# Fitting a minibinder to an enoyl-CoA hydratase/isomerase family protein

How can a small helical protein grip a surface where positive charges lie among nonpolar side chains and exposed loop backbone? Covering the nonpolar groups releases water, but any polar group buried alongside them needs a new partner. The site considered here, on an enoyl-CoA hydratase/isomerase family protein from a Chloroflexota bacterium, poses this problem to a 65-residue binder.

Target sequence: MSEGTEPLVFDDPEIEGLRHIRLNNPKKLNVLSSDQQEQIIEATLQARDDTAVRCLALSGEGRAFCAGNDIVGPSKPLSQYSQHQVKLQIGSGPIGLHKLITTIKDFPKPTVVLMQGFALGAGYDLATSCDIRVATTDCKIGDPRVHRALWAAEGWSYKITRLIPQAHAATMHFRGELLTGLRAREIGLVHRVYHSDTDLLEQSADLLKYLVALPTDTFTDAKRLLHINLDRRFADSMGTSI

Starting binder: MTKNQGADMVAEKYINIRYFGPMGLSSAQIYARLKKYFYEHVDEVDNITEADKEEMLADIKELAS

Here is the predicted structure of the unmutated complex.
Amino acid sequence: MSEGTEPLVFDDPEIEGLRHIRLNNPKKLNVLSSDQQEQIIEATLQARDDTAVRCLALSGEGRAFCAGNDIVGPSKPLSQYSQHQVKLQIGSGPIGLHKLITTIKDFPKPTVVLMQGFALGAGYDLATSCDIRVATTDCKIGDPRVHRALWAAEGWSYKITRLIPQAHAATMHFRGELLTGLRAREIGLVHRVYHSDTDLLEQSADLLKYLVALPTDTFTDAKRLLHINLDRRFADSMGTSI
Amino acid sequence: MTKNQGADMVAEKYINIRYFGPMGLSSAQIYARLKKYFYEHVDEVDNITEADKEEMLADIKELAS
């Protein structure tokens, strides 16, 4: 195990009620091992159950948020593995990534992701599972796994078509197109952008202070209602609104 | 360019290798490609010392591992 590469989990020193989960493998652009995925799941569930936590922020140490799963550079040439072994290694714990995505998406308090540099593959999956996305203008965002004959199977078809118009979602996933943070904001995938020479956490302080001040039960109920109504026909939804 | 901009350039090359380059490269092969690319551009980095080069190569080796 590489020393000091576990995600950093801590309460914000200035914003009471804000918990951070910061990816901490910066020398490898914060690619996620199976162990690191499980550690994020554990930290998220602990944050769910901790009544002092009112908002969760995801970020990455160093020059990138998360460049994907830790599948780069297998120990042998891929030609020495069976086709099934290659799929298993490239998937690098697909059950674990499904669990991570579900855990973040279902988190009952506000979630914000701060993205600089790269948010690719599994990093893209993680970012699109959060409620609010903040990026640098030049961050590269997307799912280039199609270029490796890999598919983004982690709920992408359900999730992304609810975040951006269907034609943009299809282009990003079928062509593996990467967006800049600026372009991602233009199409609605990202909520805020800031220049890459700024500190995203400092720039987001007003947003984060607002989110920790929200009544938790009210936010949870509103988040549940929003998700339920996105899955229902309009007529069905009229009975569940206020 | 600055030393930080040089590190960004190497990170971008790594992403290109990872997602758009040949399939099946070992860690050693990835390192060799990044090292070659680094040396092709290292003279563009302002005020770089030999200690800086050694640090950047160590970071490249970690990135490729």

Every structure and effect on binding described here is computed by a predictive model, not measured.

The binder's first helix runs across the target's L29, F118 and L120, while its N4 and D8 engage target R63. The end of that helix and the following loop meet target R148, and the third helix lies beside target K27, K28 and L29. Each trial makes replacements in the current lead, initially the starting binder, and is compared with it.

## The face of the first helix

Trial 1 combines A7W, Y14M and Y19W, and the variant is predicted to bind the target worse. In the binder, W7 makes fuller contact with target R63, but M14 loses the tyrosine's contact with target L29. W19 still touches target P144 and reaches R145 and R148, yet gives up L120 and the hydrogen bond to the backbone of A67. The new contacts apparently fail to repay these losses.

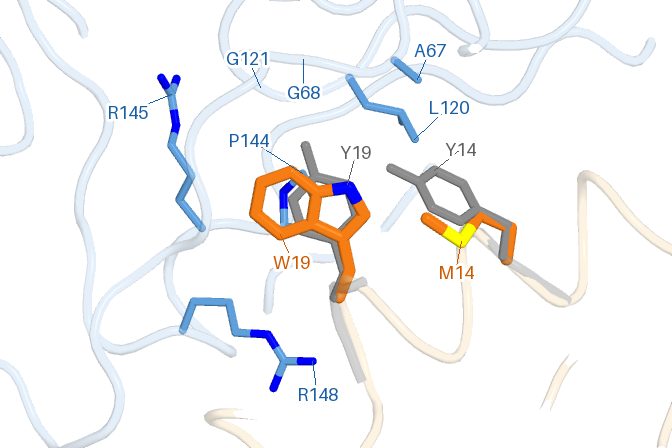
Y19W and Y14M with target A67, L120, P144, R145 and R148, showing old side chains in gray, new ones in orange and target residues in blue. Dashes in these pictures mark polar contacts in a single prediction; the discussion ignores those that don't recur across predictions.

Trial 2 makes Y14W and I15F, and predicted affinity is far lower than that of the current lead. The model cannot place this variant reliably. Binder Y14 and I15 both rest against target L29, with I15 also touching F118 and L120, so larger rings may overcrowd a closely fitted patch.

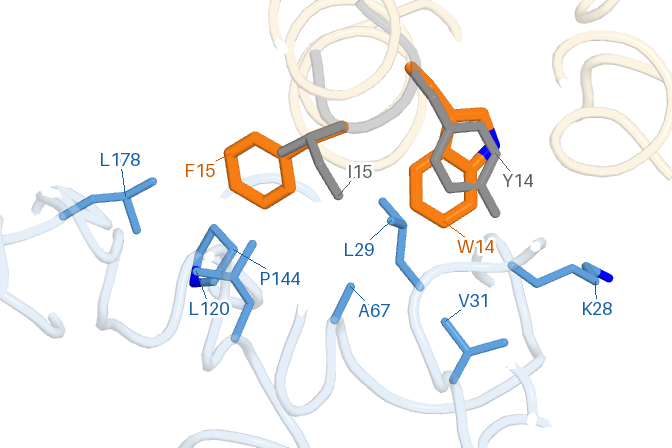
I15F and Y14W with target K28, L29, V31 and L120.

In trial 3, carrying E12L, I17V and L63N, the binder forms a much weaker predicted interaction, again with no dependable pose. In the lead, E12 only grazes target F118 and K140, I17 bonds to target R148 through its backbone, and L63 covers target K28 and L29. Removing an acid near a lysine or making a nonpolar contact polar could each be costly.

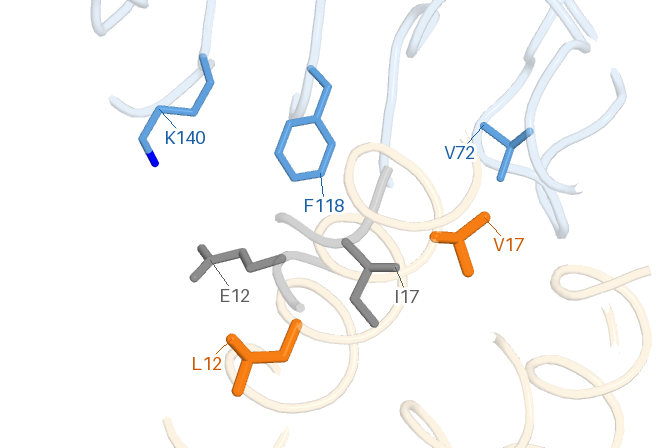
E12L and I17V with target V72, F118 and K140, the variant laid onto the earlier design's pose.

## The rim near target H147 and K140

Trial 4 introduces F20Y and Y39N, and the variant is predicted to bind better. Binder Y20 touches target H147 just as phenylalanine does, and position 39, in the second helix, has no lasting target contact with either side chain. Binder E12 now settles against target F118, but the contacts do not reveal which replacement helps. Both are carried forward in the new lead, where E12 also forms a salt bridge with target K140.

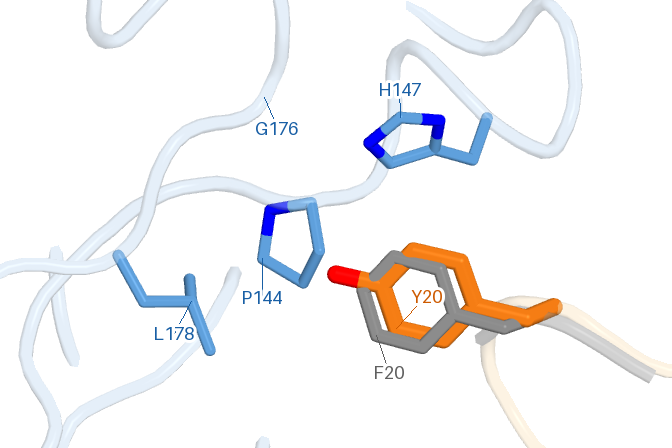
F20Y with target P144, H147, G176 and L178.

Trial 5 pairs E12D with E54Q, and predicted affinity is about the same. The shorter D12 leaves target F118 but keeps the salt bridge to K140, while binder position 54 stays off the interface. Charge therefore seems to matter more than reach at position 12. The lead is unchanged.

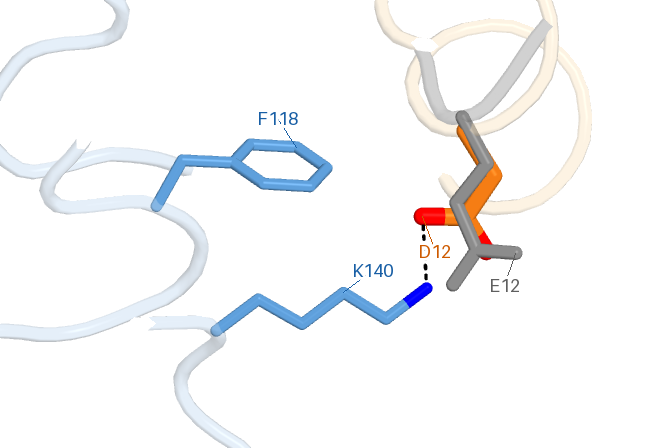
E12D with target F118 and K140.

## The target's loops around A67 and K27

With Y19F, L63I and S65M, the binder of trial 6 forms a far weaker computed interaction than the current lead. Lacking a hydroxyl, F19 cannot bond to the backbone of target A67, and it also loses L120, retaining P144. Binder I63 preserves the contacts with target K28 and L29, and position 65 still only brushes K28. The clearest loss is at position 19, suggesting, as in trial 1, that tyrosine's ring and hydroxyl work together.

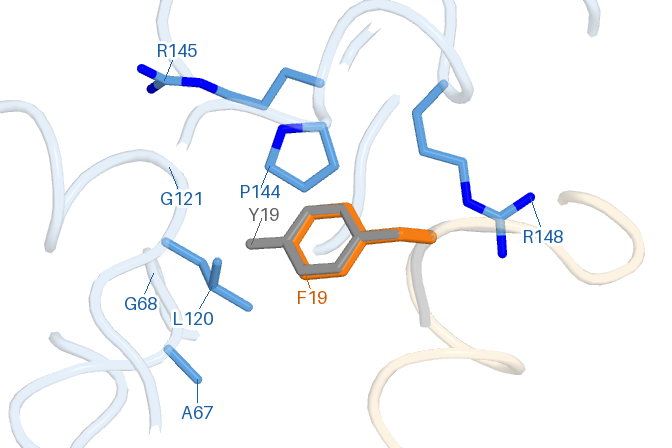
Y19F with target A67, L120 and P144.

Trial 7 tests D59E and L63W, and the variant is predicted to bind much worse. Although E59 keeps its charge, it loses the salt bridge to target K27. W63 hydrogen bonds to the backbone of K27 but abandons target K28 and L29, and binder A11 also parts from L29. Larger side chains seem to disturb the fit around this loop.

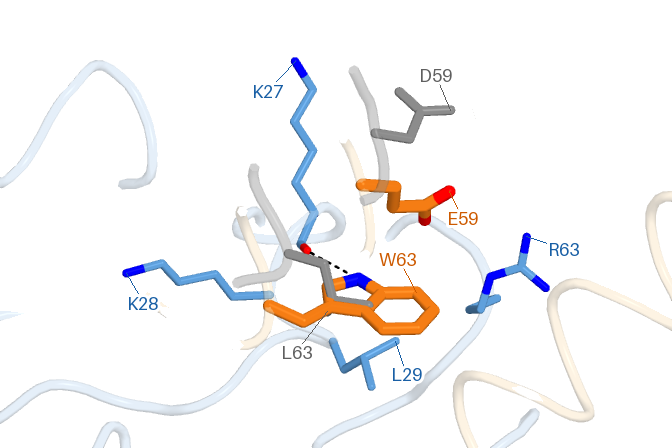
L63W and D59E with target K27, K28, L29 and R63.

## The helix end beside target R148

Trial 8 brings together N4D, R18I and M23P, leaving predicted affinity about level. D4 turns a hydrogen bond with target R63 into a salt bridge. I18 gives up the arginine's bonds to the backbone of target A67 and N69, though its own backbone still binds R148. P23 loses target S75, K76 and P77 and scarcely reaches R148. The lost contacts may be dispensable, or the new salt bridge may offset them. The lead stays.

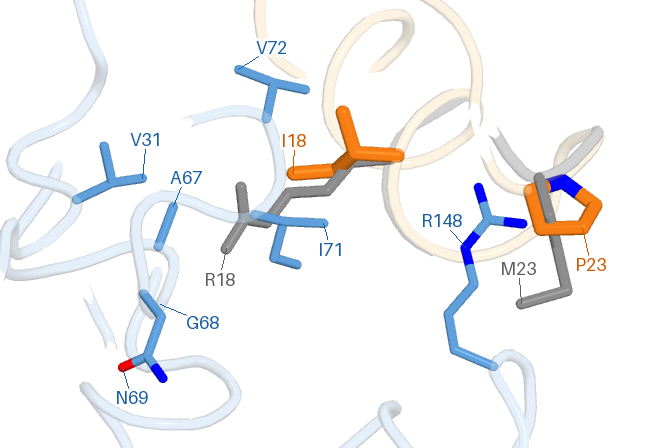
R18I and M23P with target A67, N69 and R148.

Carrying E12D, R18V and Y20F in trial 9, the binder roughly matches the current lead in predicted strength and does not displace it. D12 holds target K140, V18 trades the arginine's side-chain bonds for contact with target I71, and F20 touches target P144 and L178 as well as H147. The backbones of binder residues 18 and 19 bond to target R148. Position 18 thus appears able to accept a branched nonpolar side chain.

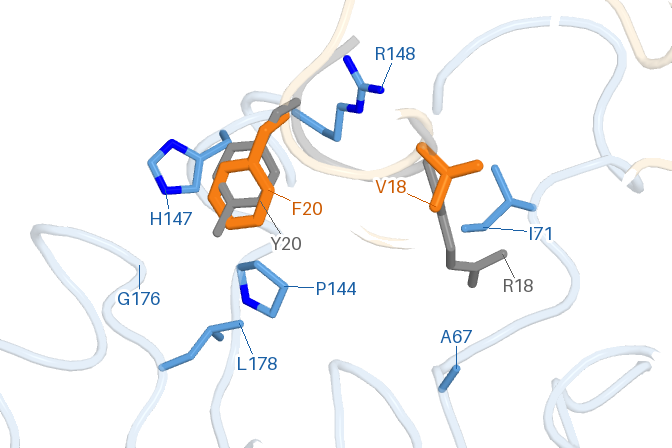
R18V and Y20F with target I71, P144, H147, R148 and L178.

Trial 10 makes A7V, I17V and G24H, and this variant is predicted to bind worse. Binder V7 leans against target R63, V17 keeps its backbone bond to target R148, and H24 finds no steady partner. These contacts do not explain the decline.

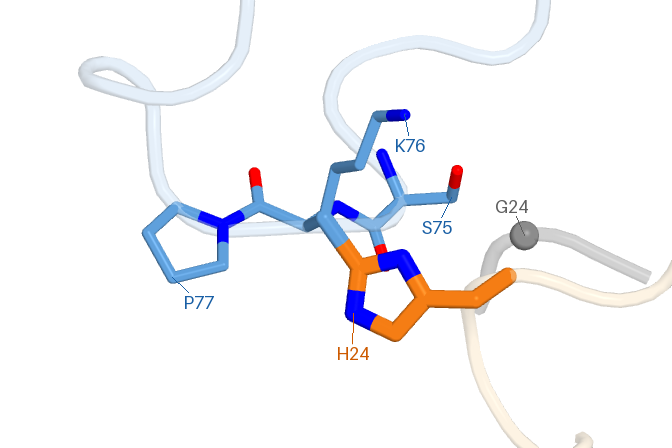
G24H with target S75, K76 and P77.

Trial 11 combines G21T and D59A, giving much lower predicted affinity and no trustworthy placement. Alanine cannot reproduce the salt bridge from binder D59 to target K27. Binder G21 bonds to target R148 through its backbone, and threonine may resist a loop shape that glycine adopts easily. Either change could be responsible.

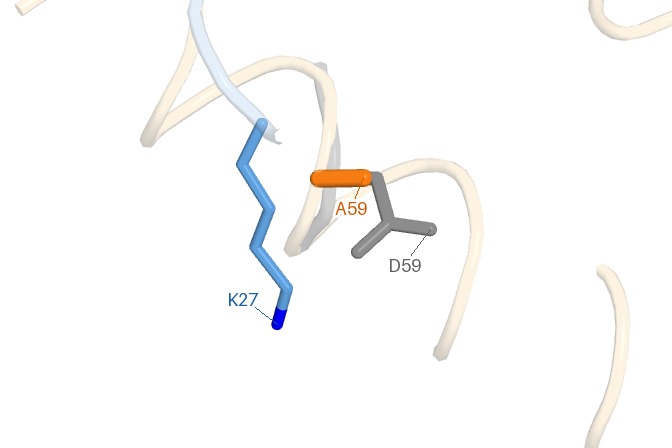
D59A with target K27, the variant laid onto the earlier design's pose.

## Side chains facing the target's lysines

In trial 12, E12R and R18Q yield a far weaker predicted interaction. Binder R12 still touches target F118, but a positive charge replaces the salt bridge to K140. Q18 loses the bonds to target A67 and N69 while keeping its backbone link to R148. Since trials 8 and 9 tolerate losing the arginine's bonds, charge reversal is the likelier cause.

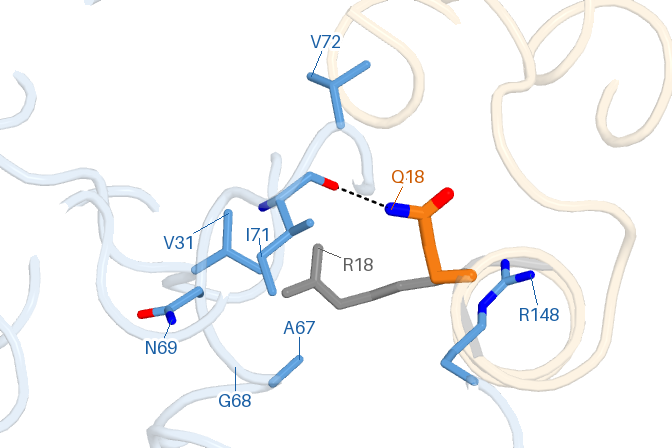
R18Q with target A67, N69 and R148.

Trial 13 introduces G6L, E12D and E62I, and the variant is predicted to bind better. D12 keeps the salt bridge to target K140, and the backbone of binder Y19 gains a bond to target R148. I62 lies against target K27, as the glutamate does, and may better suit the lysine's hydrocarbon stem. L6 has no steady target contact but could stabilize the first helix, since leucine favors helices more than glycine does. No replacement can be credited alone, and all three pass into the new lead.

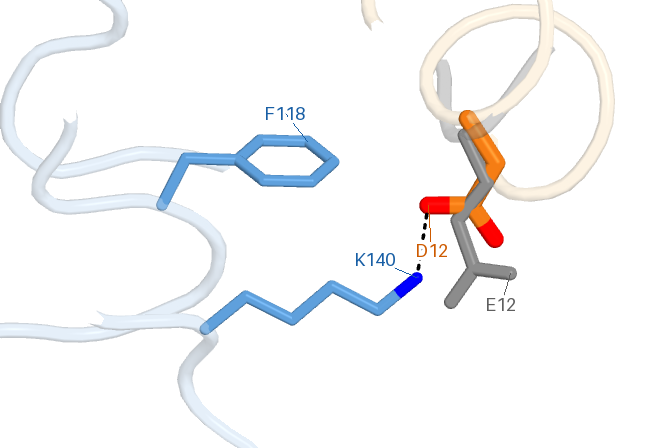
E12D with target F118 and K140.

Trial 14 pairs R18Q with D59P, and predicted affinity falls below that of the new lead. Q18 loses the bond to the backbone of target N69. P59 loses the salt bridge to target K27 and may also distort the third helix. Binder S65 gains a backbone bond to target K28, but binder Y19 loses its bond to target R148. The result again suggests a role for D59, although Q18 may contribute.

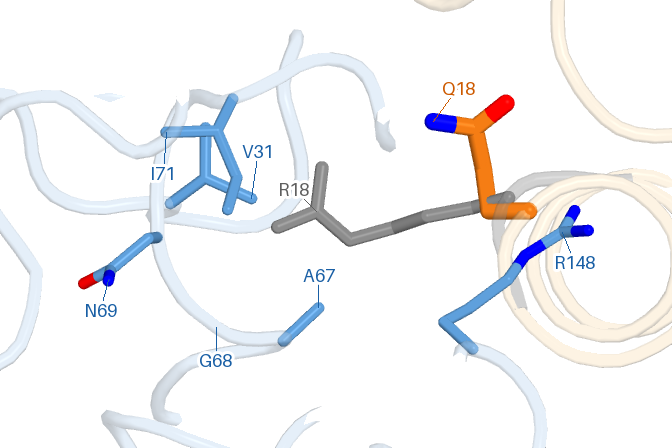
R18Q with target A67, N69 and R148.

## The nonpolar patch and its borders

Carrying I15F and Y20L in trial 15, the binder forms a much weaker predicted interaction, and its pose is uncertain. In the lead, I15 nestles against target F118 and L120, whereas Y20 only skims target P144, R148, G176 and L178. I15F also appears in trial 2, which makes crowding at position 15 the more plausible explanation.

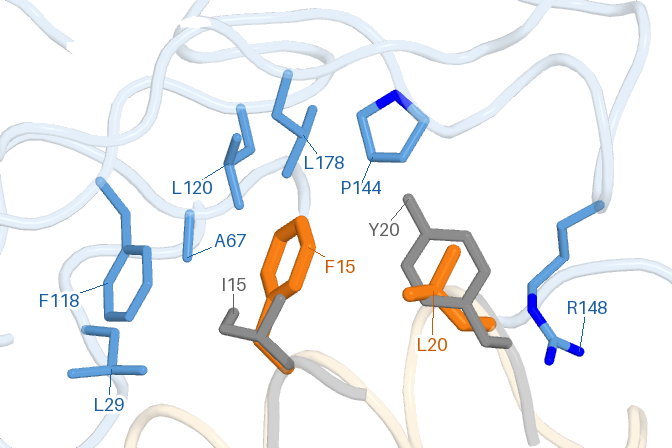
I15F and Y20L with target F118, L120, P144 and L178, the variant laid onto the earlier design's pose.

Trial 16 makes D12I, Y20F and G21A, and the variant is predicted to bind far worse. I12 exchanges the salt bridge to target K140 for contact with F118. F20 touches target H147, and A21 preserves the backbone bond to target R148. Because Y20F is tolerated in trial 9, suspicion falls on the missing acid or on strain from replacing glycine.

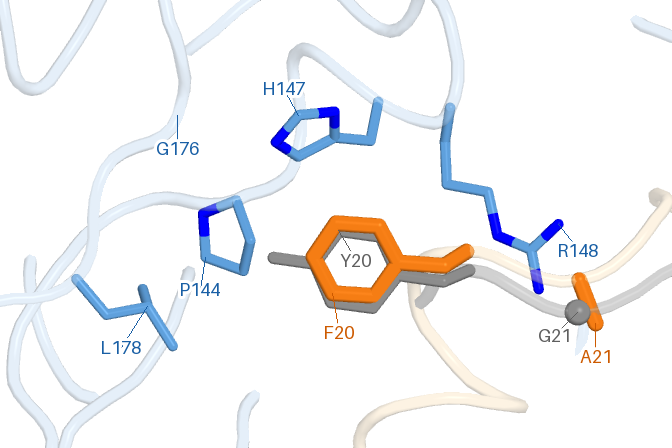
Y20F and G21A with target P144, H147 and R148.

Trial 17 combines D12N, I62R and L63K, and predicted affinity is much lower. N12 offers target K140 only a neutral hydrogen bond. Binder R62 touches target K27 and K28, while K63 touches K27 and L29 and bonds to the backbone of K27. Elsewhere, binder A11 leaves target F118, and Y19 loses its bond to target R148. Removing an acid and adding positive charges probably suits this lysine-rich surface poorly.

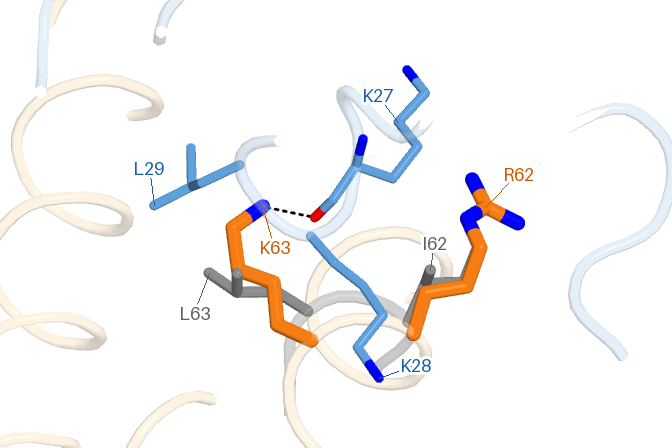
L63K and I62R with target K27, K28 and L29.

## The complete interface

The best design is the lead from trial 13, carrying G6L, E12D, F20Y, Y39N and E62I. It is predicted to bind far better than the starting binder, and its interface is modelled with confidence.

Final binder: MTKNQLADMVADKYINIRYYGPMGLSSAQIYARLKKYFNEHVDEVDNITEADKEEMLADIKILAS

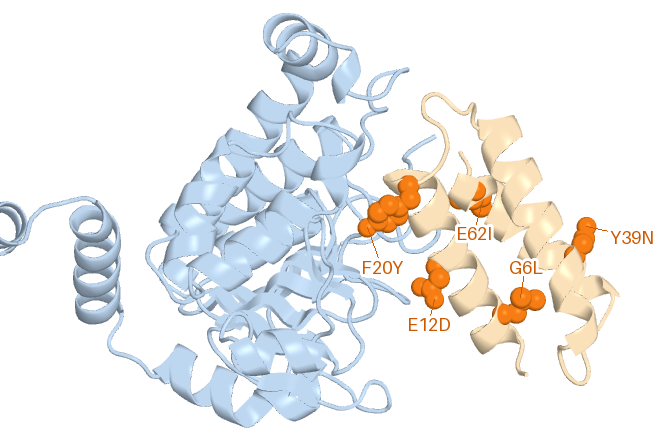
The whole final complex, with the target in pale blue, the binder in pale orange and the side chains that differ from the start as orange spheres.

Because the replacements come in groups, preferences at single positions remain inferences. The predictions favor a nonpolar center of modest size, with binder A11, Y14, I15 and L63 covering the target's L29, F118 and L120. They favor tyrosine at position 19, where the ring meets target L120 and P144 and the hydroxyl can reach the backbone of A67. Glycine is preferred at position 21, among the backbone groups that hold target R148.

Around this center, the predictions favor acids facing the target's positive charges: aspartate or glutamate at position 12 for K140, and aspartate at position 59 for K27. Binder D8 pairs with target R63, though no trial varies it. There is more freedom at position 4 (asparagine or aspartate), position 18 (arginine, isoleucine or valine), position 20 (tyrosine or phenylalanine) and position 62 (isoleucine or glutamate).

The changes to avoid, on these predictions, are bulkier rings at positions 14, 15 and 19, loss of the Y19 hydroxyl or of the acid at position 12, replacement of G21, D59 or L63, and new positive charges beside the target's lysines.